Interviewer: How does a nanobody grip a largely helical site where greasy side chains lie among charged ones that are costly to strip of water? The target is a Capsicum glutathione transferase.

Target sequence: MTTSSVKLLGVWASPYVNRVEIALKIKSIESEFIQENMLNKSELLLKSNPVYKKIPVLFHDEKPICESLVILQHIDEAWPSGPSILPSDPYDRAIARFWASYIDEKWYPLIVDFTNAEGKEAKAAVQEKMSEGNLLLEEAFIKISKGKSFFGGDRIGYLDIVLGSLLGWVKAIEMMNETKILDEIKMPSLAEWDGRFCMDNVVKDIIPQPEKLVEVYRKYINRKKATSN

Starting nanobody: EVQLVESGGGLVQPGRSLTLSCAASGFTVRYATMGWYRQAPGKQRELVALIDLLGTYYADSVKGRFTISRDNAKNSIYLQMNSLRPEDTALYYCAKVDMTLKHGQLDLEFYWGQGTQVTVSS

Co-folded model of the target and the binder:
């Protein structure tokens, strides 16, 4: 029995692919997962996303849609009878998109920069910027959740998916650097939210465990062809 | 500036042992992802061993024979190579491997030493 054709081109360890998987599960949409090899990009990927040549790519009735944040909005619009992902109010939608942009363009890159900061002084400087960003996200969670369990209120919504899908890699980075990024003393509401998000039945089988992601990272290093300088 | 200086290569007979050293400067090896790579003539450079804060990883071809280690006080890594075989003949490189993020996708950046030659022959 086939209704709509939905295929997802991705890699299981990608947090951006995980965003799409969660959204599809929220909408109760069955999809075919097509495993990509980013070390030898397929003809399918190069044809379907010639601009960025990146996963995820969602095929909805054979039509490709690229970029995880764009795909989330498409899923919400294309299947409106399922649970809503974005808020209905235009201002609330704008605020959700603003914080998604901040997370992807500022917050997450700072965390990766920490792994490459050299020496105690440089690491401390990046940690200070991370602490500022963490405080901003803590305040945003308190304002947007309005005392409820998630950014989306009583259920997982857009910002929960955007931020929460990064948590596996954030924790893998914590492990690899012997540090704490999600600090329950400085950001108690987000720390509690992290626990609620990761245990949610929609999420728990999609977001990989941090230990597995460390293994994926090491295997990626092993498989990547090193270029001569 | 990241600098890596390998030493300890040479000509050895099959079955013998050799220790390679890599002195690092411009960063602290304790928190770095470090590796030994090798390149045989006409072949691509391949990972031999990797060390990070959480442990070690080895290519299948060297498991049980090679050991990577770190000395944080000397800011150095080592490769102990036991039971050497002719197929271990290669130019051996020390590497620092950085995680990068571009357009939301994790990738790698490599910093290399100049290499030290290991030749295993009768």
């Amino acid at each position: 029995m086939t209704t709509s054709s939905v295929k997802l081109l991705g890699v299981w360890a990608s947090p951006y692919v995980n965003r799409v998987e969660i959204a599809l599960k929220i909408k109760s949409i069955e999809s075919e997962f097509i495993q990509e090899n980013m070390l030898n990009k397929s003809e399918l990927l190069l044809k379907s996303n010639p601009v960025y040549k990146k996963i995820p790519v969602l095929f909805h009735d054979e039509k490709p849609i690229c970029e995880s944040l764009v795909i989330l909005q498409h899923i919400d619009e294309a299947w409106p009878s399922g649970p809503s992902i974005l808020p209905s109010d235009p201002y609330d939608r704008a605020i959700a998109r603003f914080w998604a942009s901040y997370i992807d363009e500022k917050w997450y890159p700072l965390i990766v920069d920490f792994t490459n900061a050299e020496g105690k002084e440089a690491k401390a400087a990046v940690q200070e910027k991370m602490s500022e960003g963490n405080l901003l996200l803590e305040e945003a969670f308190i304002k947007i959740s309005k005392g409820k369990s998630f950014f989306g209120g009583d259920r997982i919504g857009y910002l929960d998916i955007v931020l929460g899908s990064l948590l596996g890699w954030v924790k893998a980075i914590e492990m690899m650097n012997e540090t704490k990024i999600l600090d329950e003393i400085k950001m108690p509401s987000l720390a509690e939210w992290d626990g609620r998000f990761c245990m949610d039945n929609v999420v728990k089988d999609i977001i990989p465990q941090p230990e597995k992601l460390v293994e994926v990272y090491r295997k990626y290093i092993n498989r990547k062809k090193a270029t001569s300088n | 500036e990241v600098q890596l200086v390998e030493s300890g290569g040479g000509l050895v007979q099959p079955g013998r042992s050799l220790t390679l050293s890599c002195a690092a400067s411009g960063f602290t090896v304790r928190y770095a992802t470090m590796g030994w790579y090798r390149q045989a003539p006409g072949k691509q450079r391949e990972l031999v061993a990797l060390i990070d804060l959480l442990g070690t990883y080895y290519a299948d071809s060297v498991k049980g024979r090679f050991t990577i280690s770190r000395d944080n006080a000397k800011n150095s890594i080592y490769l102990q190579m036991n039971s050497l075989r002719p197929e271990d003949t290669a130019l051996y490189y020390c590497a620092k491997v950085d995680m990068t993020l571009k357009h939301g996708q994790l990738d790698l950046e490599f910093y290399w030493g100049q290499g030290t030659q290991v030749t295993v022959s009768s």

Designer: Every structure and outcome here comes from prediction, with nothing measured. Numbering is sequential along each chain, not by antibody convention. Each variant is built on the parent, the best design so far. Substituted residues are always the binder's, and their contact partners the target's.

Interviewer: In CDR3, H103 rests against target Y52 and K54. What does H103G do?

Designer: The modelled interface improves, and this becomes the parent. G103 hydrogen-bonds to K54 through its backbone, and binder M99 gains a backbone bond to target Y217. Glycine's flexibility may let the loop settle.

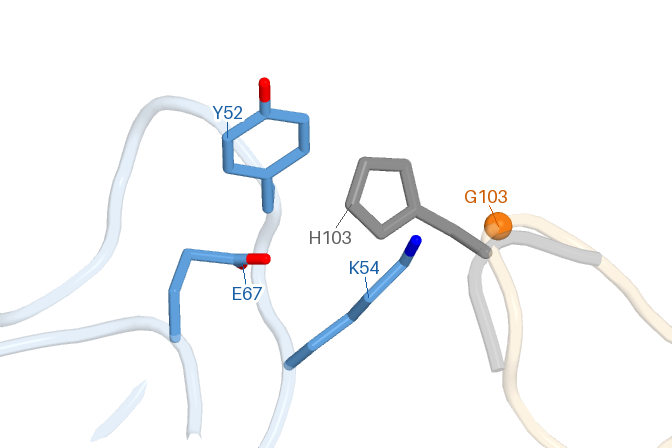
H103G near target Y52, K54 and E67, with the old side chain gray, the new residue orange and the target blue. The close-ups each come from a single predicted structure, whose polar contacts are dashed; the discussion ignores those that don't recur across predictions.

Interviewer: And F27R+Y57H+V97S? F27 touches target E118, Y57 hydrogen-bonds to N222, and V97 meets I221.

Designer: Predicted affinity falls sharply. No reliable placement emerges, so contacts cannot tell us which substitution is responsible.

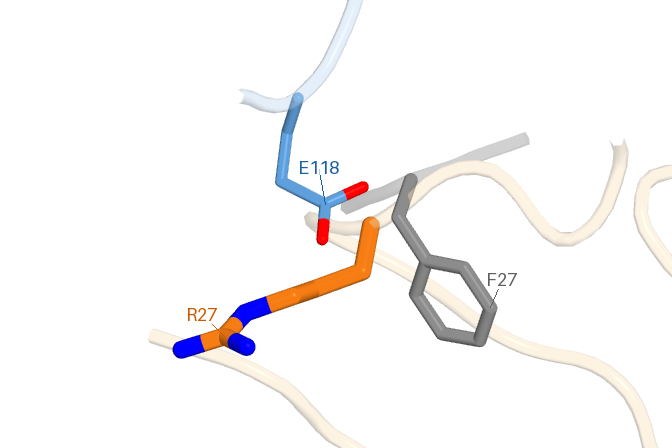
F27R beside target E118.

Interviewer: Consider V97I+L101D+K102D. V97 meets target I221, L101 lies against Y108, P109 and V112, and K102 has no lasting partner.

Designer: The modelled interface deteriorates badly. The binder docks differently, with I97 on target L39 and D101 hydrogen-bonded to Y16. Putting charge against a nonpolar patch may contribute, but nothing isolates that.

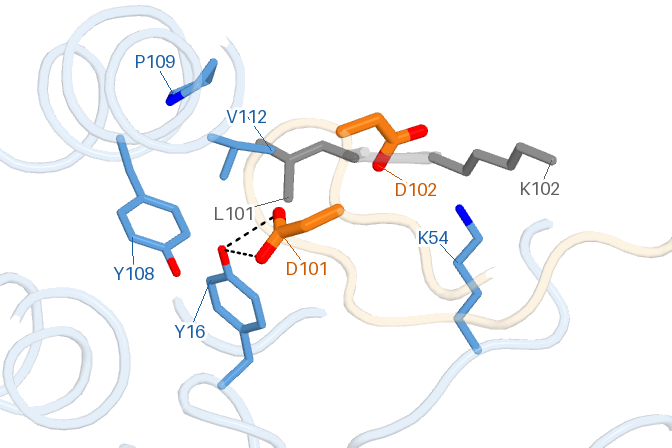
L101D+K102D among target Y16, K54, Y108, P109 and V112.

Interviewer: What about Y57E+D98N+Q105F? Y57 bonds to target N222, D98 touches N116, and Q105 contacts Y16, K54 and the I55 backbone.

Designer: This variant is predicted to bind more tightly, and all three substitutions carry forward. E57 lies against target R218, N98 keeps N116, and F105 nestles among residues including V11, A13, P15, Y16, M38 and W169. Burying a ring in that largely nonpolar pocket plausibly helps, though the credit cannot be divided.

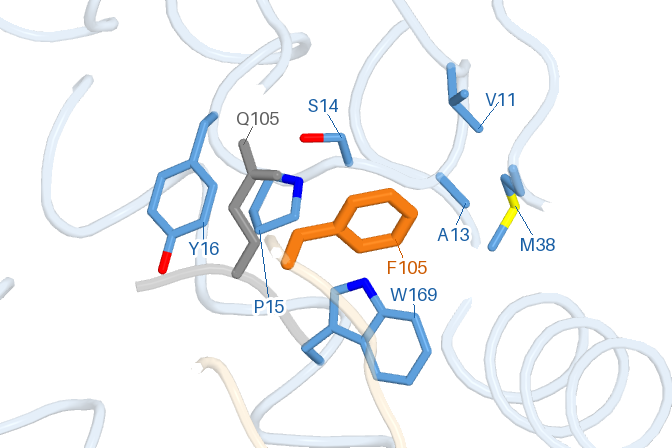
Q105F among target V11, A13, S14, P15, Y16, M38 and W169.

Interviewer: Take V97I+L108V+E109I. V97 touches target I221, L108 lies along Y220, I221 and K224, and E109 has no stable contact.

Designer: It is predicted to bind far more weakly. The binder relocates, leaving V108 on target M38, I97 grazing L39 and I109 unpartnered. Its fit against the helix bearing I221 may be disrupted.

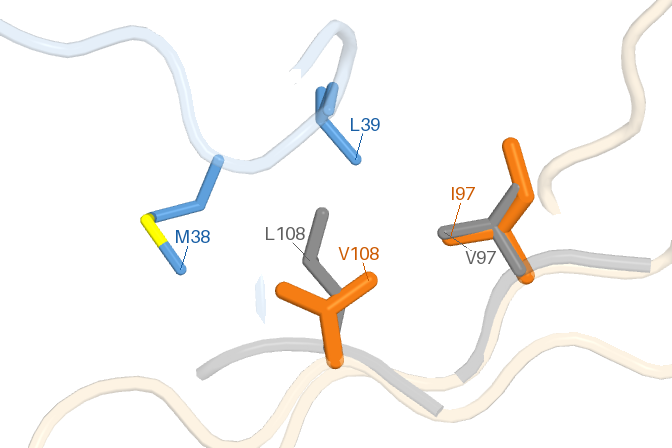
V97I+L108V near target M38 and L39, with the parent overlaid.

Interviewer: And T100I+L108V? T100 only brushes target V112, while L108 leans on that helix.

Designer: Predicted affinity drops steeply. The binder shifts, neither new residue holds a contact, and its framework Y37 leaves target A226. L108V, shared with the previous variant, is the suspect.

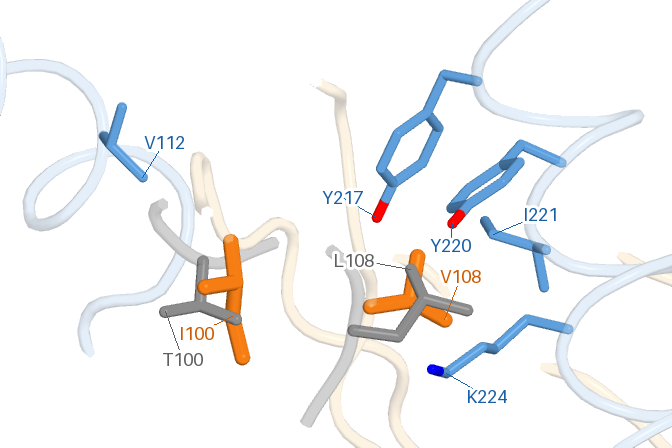
T100I+L108V with target V112, Y217, Y220, I221 and K224.

Interviewer: What does L108V do alone, starting from the same contacts with target Y220, I221 and K224?

Designer: It is predicted to be very harmful by itself. V108 ends up on target M38 and L39 in another binding arrangement. Valine is hydrophobic too, but shorter and branched nearer the backbone, so it probably lacks leucine's reach.

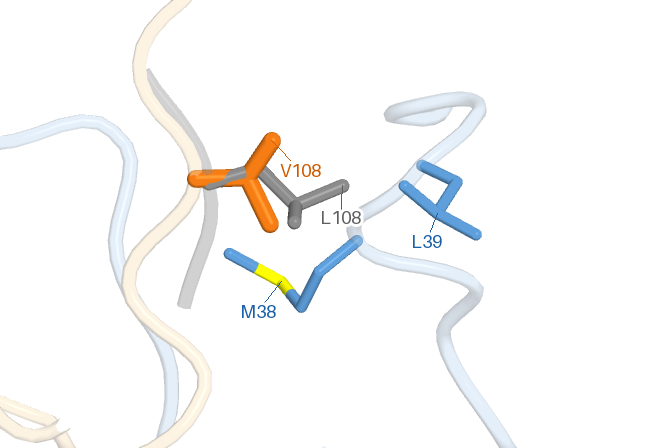
L108V near target M38 and L39, with the parent overlaid.

Interviewer: How about Y31L+L54I+Y111N? Y31 grazes target M176 and N177, L54 sits against M175, M176 and V214, and Y111 skims E118.

Designer: The modelled interface deteriorates severely, with no dependable docking. Isoleucine's branching might fit the methionine patch poorly, but either lost tyrosine could also matter.

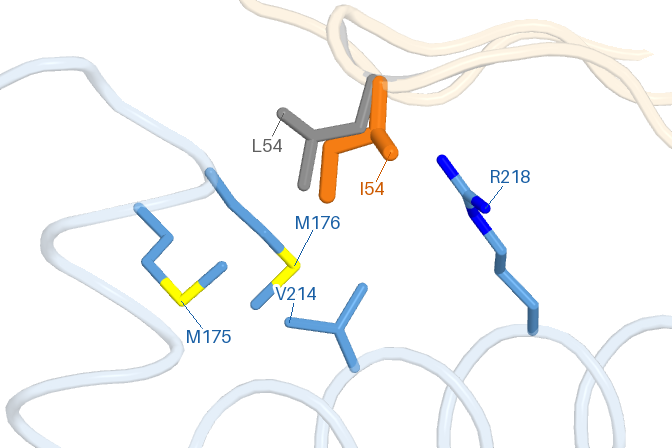
L54I overlaid on the parent's pose, with target M175, M176, V214 and R218.

Interviewer: And L53F+D107W? L53 contacts target N177 and E178, while D107 lightly touches Y220 and K224.

Designer: Much weaker binding is predicted, and the binder has no trustworthy position. Both side chains grow, so crowding is possible, but there are no contacts to confirm it.

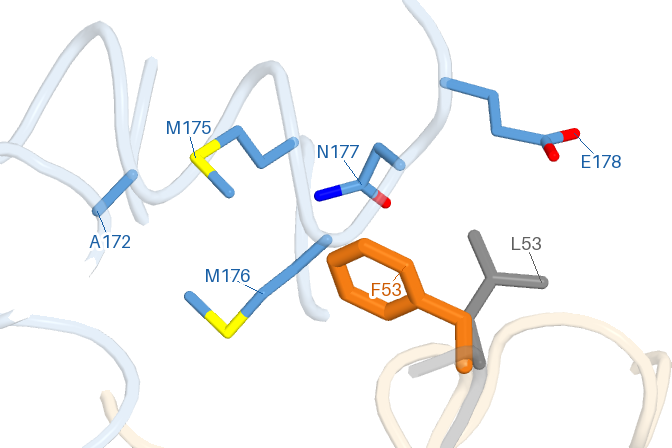
L53F overlaid on the parent's pose, with target M175, M176, N177 and E178.

Interviewer: What of V97I+N98D, where V97 meets target I221 and N98 meets N116?

Designer: Predicted affinity falls a long way. The binder sits differently, with I97 on target L39 and D98 just reaching R223. The starting design accommodates aspartate here, so the cause may lie in the combination or the surrounding loop.

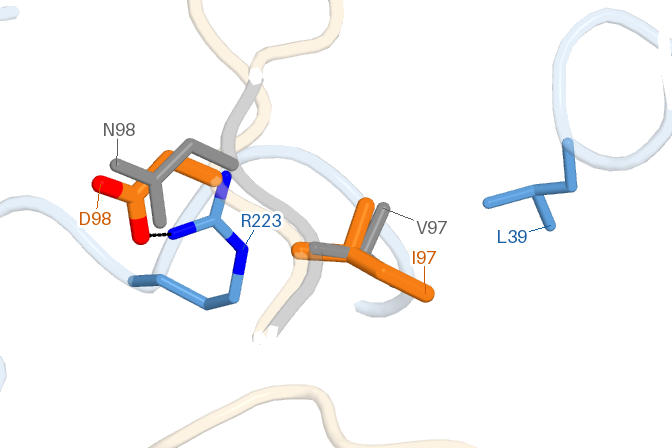
V97I+N98D near target L39 and R223, with the parent overlaid.

Interviewer: Consider F27H+T33I+L53F. F27 rests on target E118, T33 brushes Y217 and I221, and L53 touches N177 and E178.

Designer: Together they are predicted to be strongly harmful. H27 keeps E118, I33 meets Y217 and F53 meets M176, but binder M99 loses target V112 and binder F105 loses target V11. Added bulk may nudge CDR3 out of place, though L53F is again not isolated.

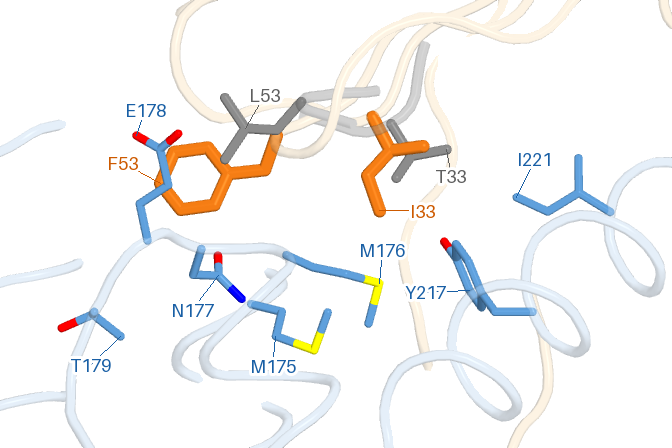
T33I+L53F with target M176, N177, E178, Y217 and I221.

Interviewer: And T100I+K102D? T100 and K102 make only glancing contact with target V112 and K54, respectively.

Designer: Predicted affinity rises, making this the parent. I100 has no stable partner, while D102 forms a backbone hydrogen bond to K54. Binder Y31, M99 and G104 gain bonds to target E178, Y217 and S14, although binder F105 loses some packing. Replacing positive with negative charge near a lysine may help, but the two effects are not separated.

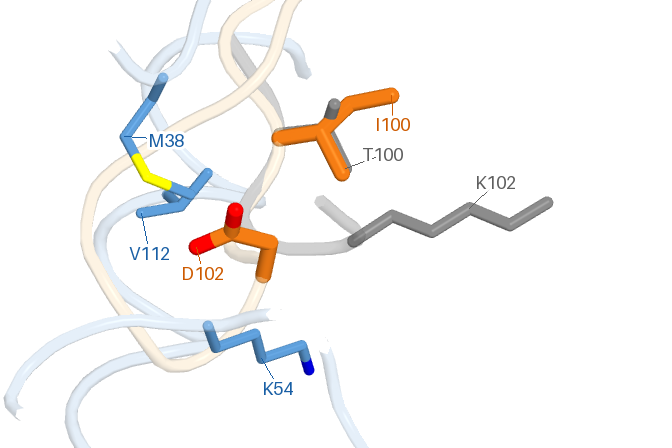
T100I+K102D with target M38, K54 and V112.

Interviewer: What about L53R+L101E? L53 now lies on target M176 and E178, and L101 on Y108, P109 and V112.

Designer: Predicted affinity is about level, so the parent stays. R53 keeps its neighbours and bonds to the target's M175 backbone, while E101 retains Y108 and V112 and bonds to Y16. These long side chains may preserve packing with their carbon stems while their charged tips find partners.

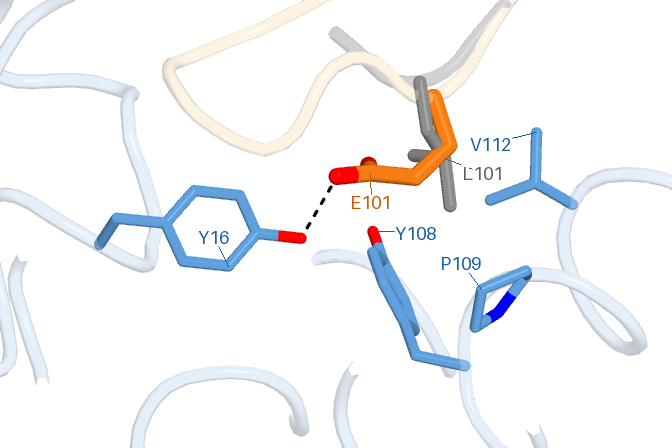
L101E with target Y16, Y108, P109 and V112.

Interviewer: How does V97I fare alone, with V97 against target I221?

Designer: It is predicted to be harmless, without a gain to carry forward. I97 still meets I221, suggesting room for an extra carbon. That weakens the case against it in earlier combinations, although their parents differ.

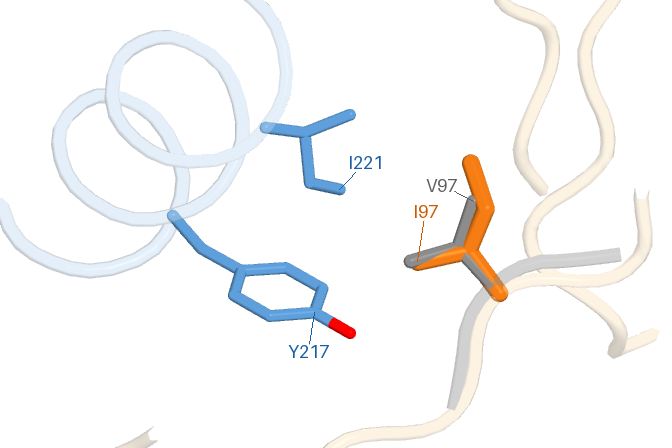
V97I beside target Y217 and I221.

Interviewer: Take Y31M+L50I+L53Y. Y31 hydrogen-bonds to target E178, L50 spans R218 and I221, and L53 touches M176 and E178.

Designer: The modelled interface deteriorates. Y53 gains a bond to E178, but M31 only packs there, and I50 loses R218. Those losses may outweigh the new bond.

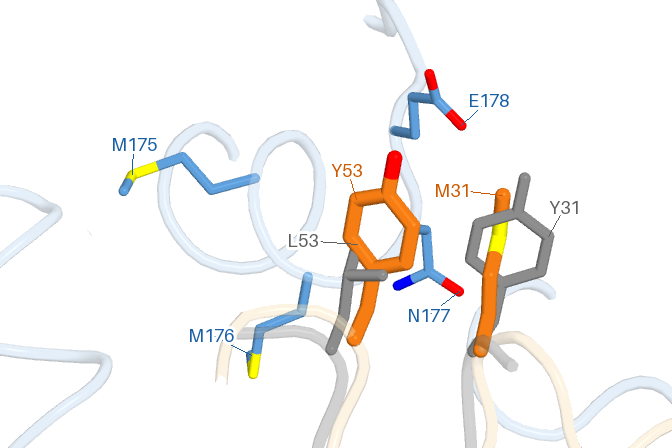
Y31M+L53Y with target M175, M176, N177 and E178.

Interviewer: And F27V, replacing the CDR1 ring that rests on target E118?

Designer: Predicted binding hardly changes, and the parent is retained. V27 merely skims target G119, while binder K96 and F110 gain contacts with target N116 and A226. The ring seems dispensable, perhaps because those compensate.

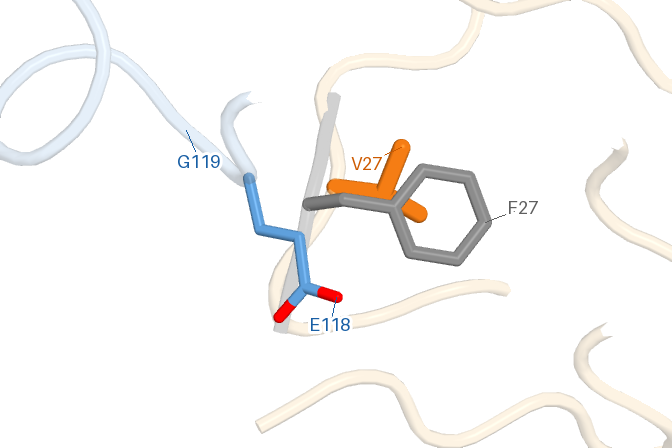
F27V beside target E118 and G119.

Interviewer: What happens with L50Q+D52L+L106A? L50 touches target R218 and I221, D52 forms a salt bridge with R218, and L106 sits among W169, Y217 and Y220.

Designer: Predicted affinity falls heavily, and no credible complex emerges. Removing a charge pair and nonpolar packing together probably costs too much, though each share is unknown.

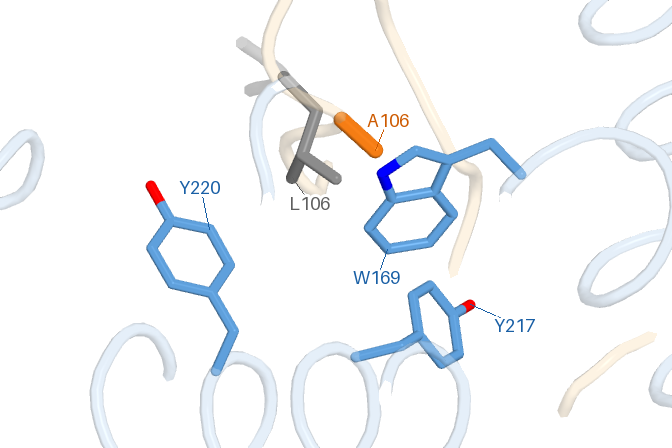
L106A with target W169, Y217 and Y220.

Interviewer: Which design comes out best overall?

Designer: The one carrying Y57E+D98N+T100I+K102D+H103G+Q105F. Its interface is confidently modelled, and it is predicted to bind far more tightly than the start.

Final sequence: EVQLVESGGGLVQPGRSLTLSCAASGFTVRYATMGWYRQAPGKQRELVALIDLLGTEYADSVKGRFTISRDNAKNSIYLQMNSLRPEDTALYYCAKVNMILDGGFLDLEFYWGQGTQVTVSS

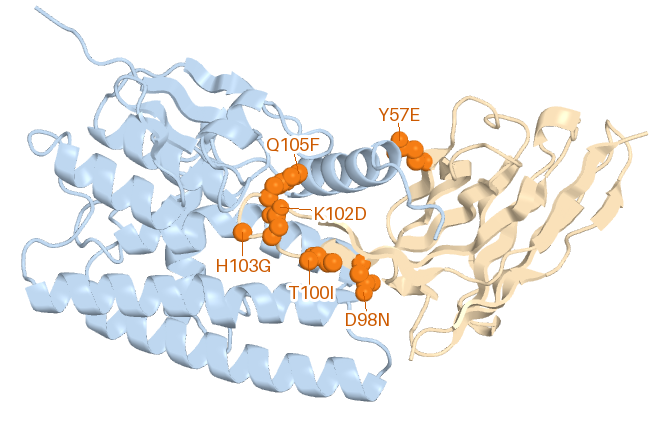
The whole final complex, with the target pale blue, the binder pale orange and side chains that differ from the start as orange spheres.

Interviewer: So what does this target want from a binder?

Designer: The predictions favor a hydrophobic CDR3 face: binder M99 and L106 against target W169 and Y217, binder F105 beside target V11 and A13, and binder L108 along target Y220, I221 and K224. The clearest single-substitution evidence supports leucine at binder position 108 and glycine at 103.

Around that face, the favored design sets binder L50 on target I221 and binder L54 on the methionine patch. It pairs binder R30, D52 and D107 with target E178, R218 and K224, and places binder D102 near target K54.

Binder positions 27 and 97 tolerate valine and isoleucine, respectively, and 53 and 101 jointly accept long charged side chains. The predictions argue against shortening L108 and, less certainly because the substitutions come in groups, against aromatic rings at 53 or stripping the contacts of L50, D52 and L106 together.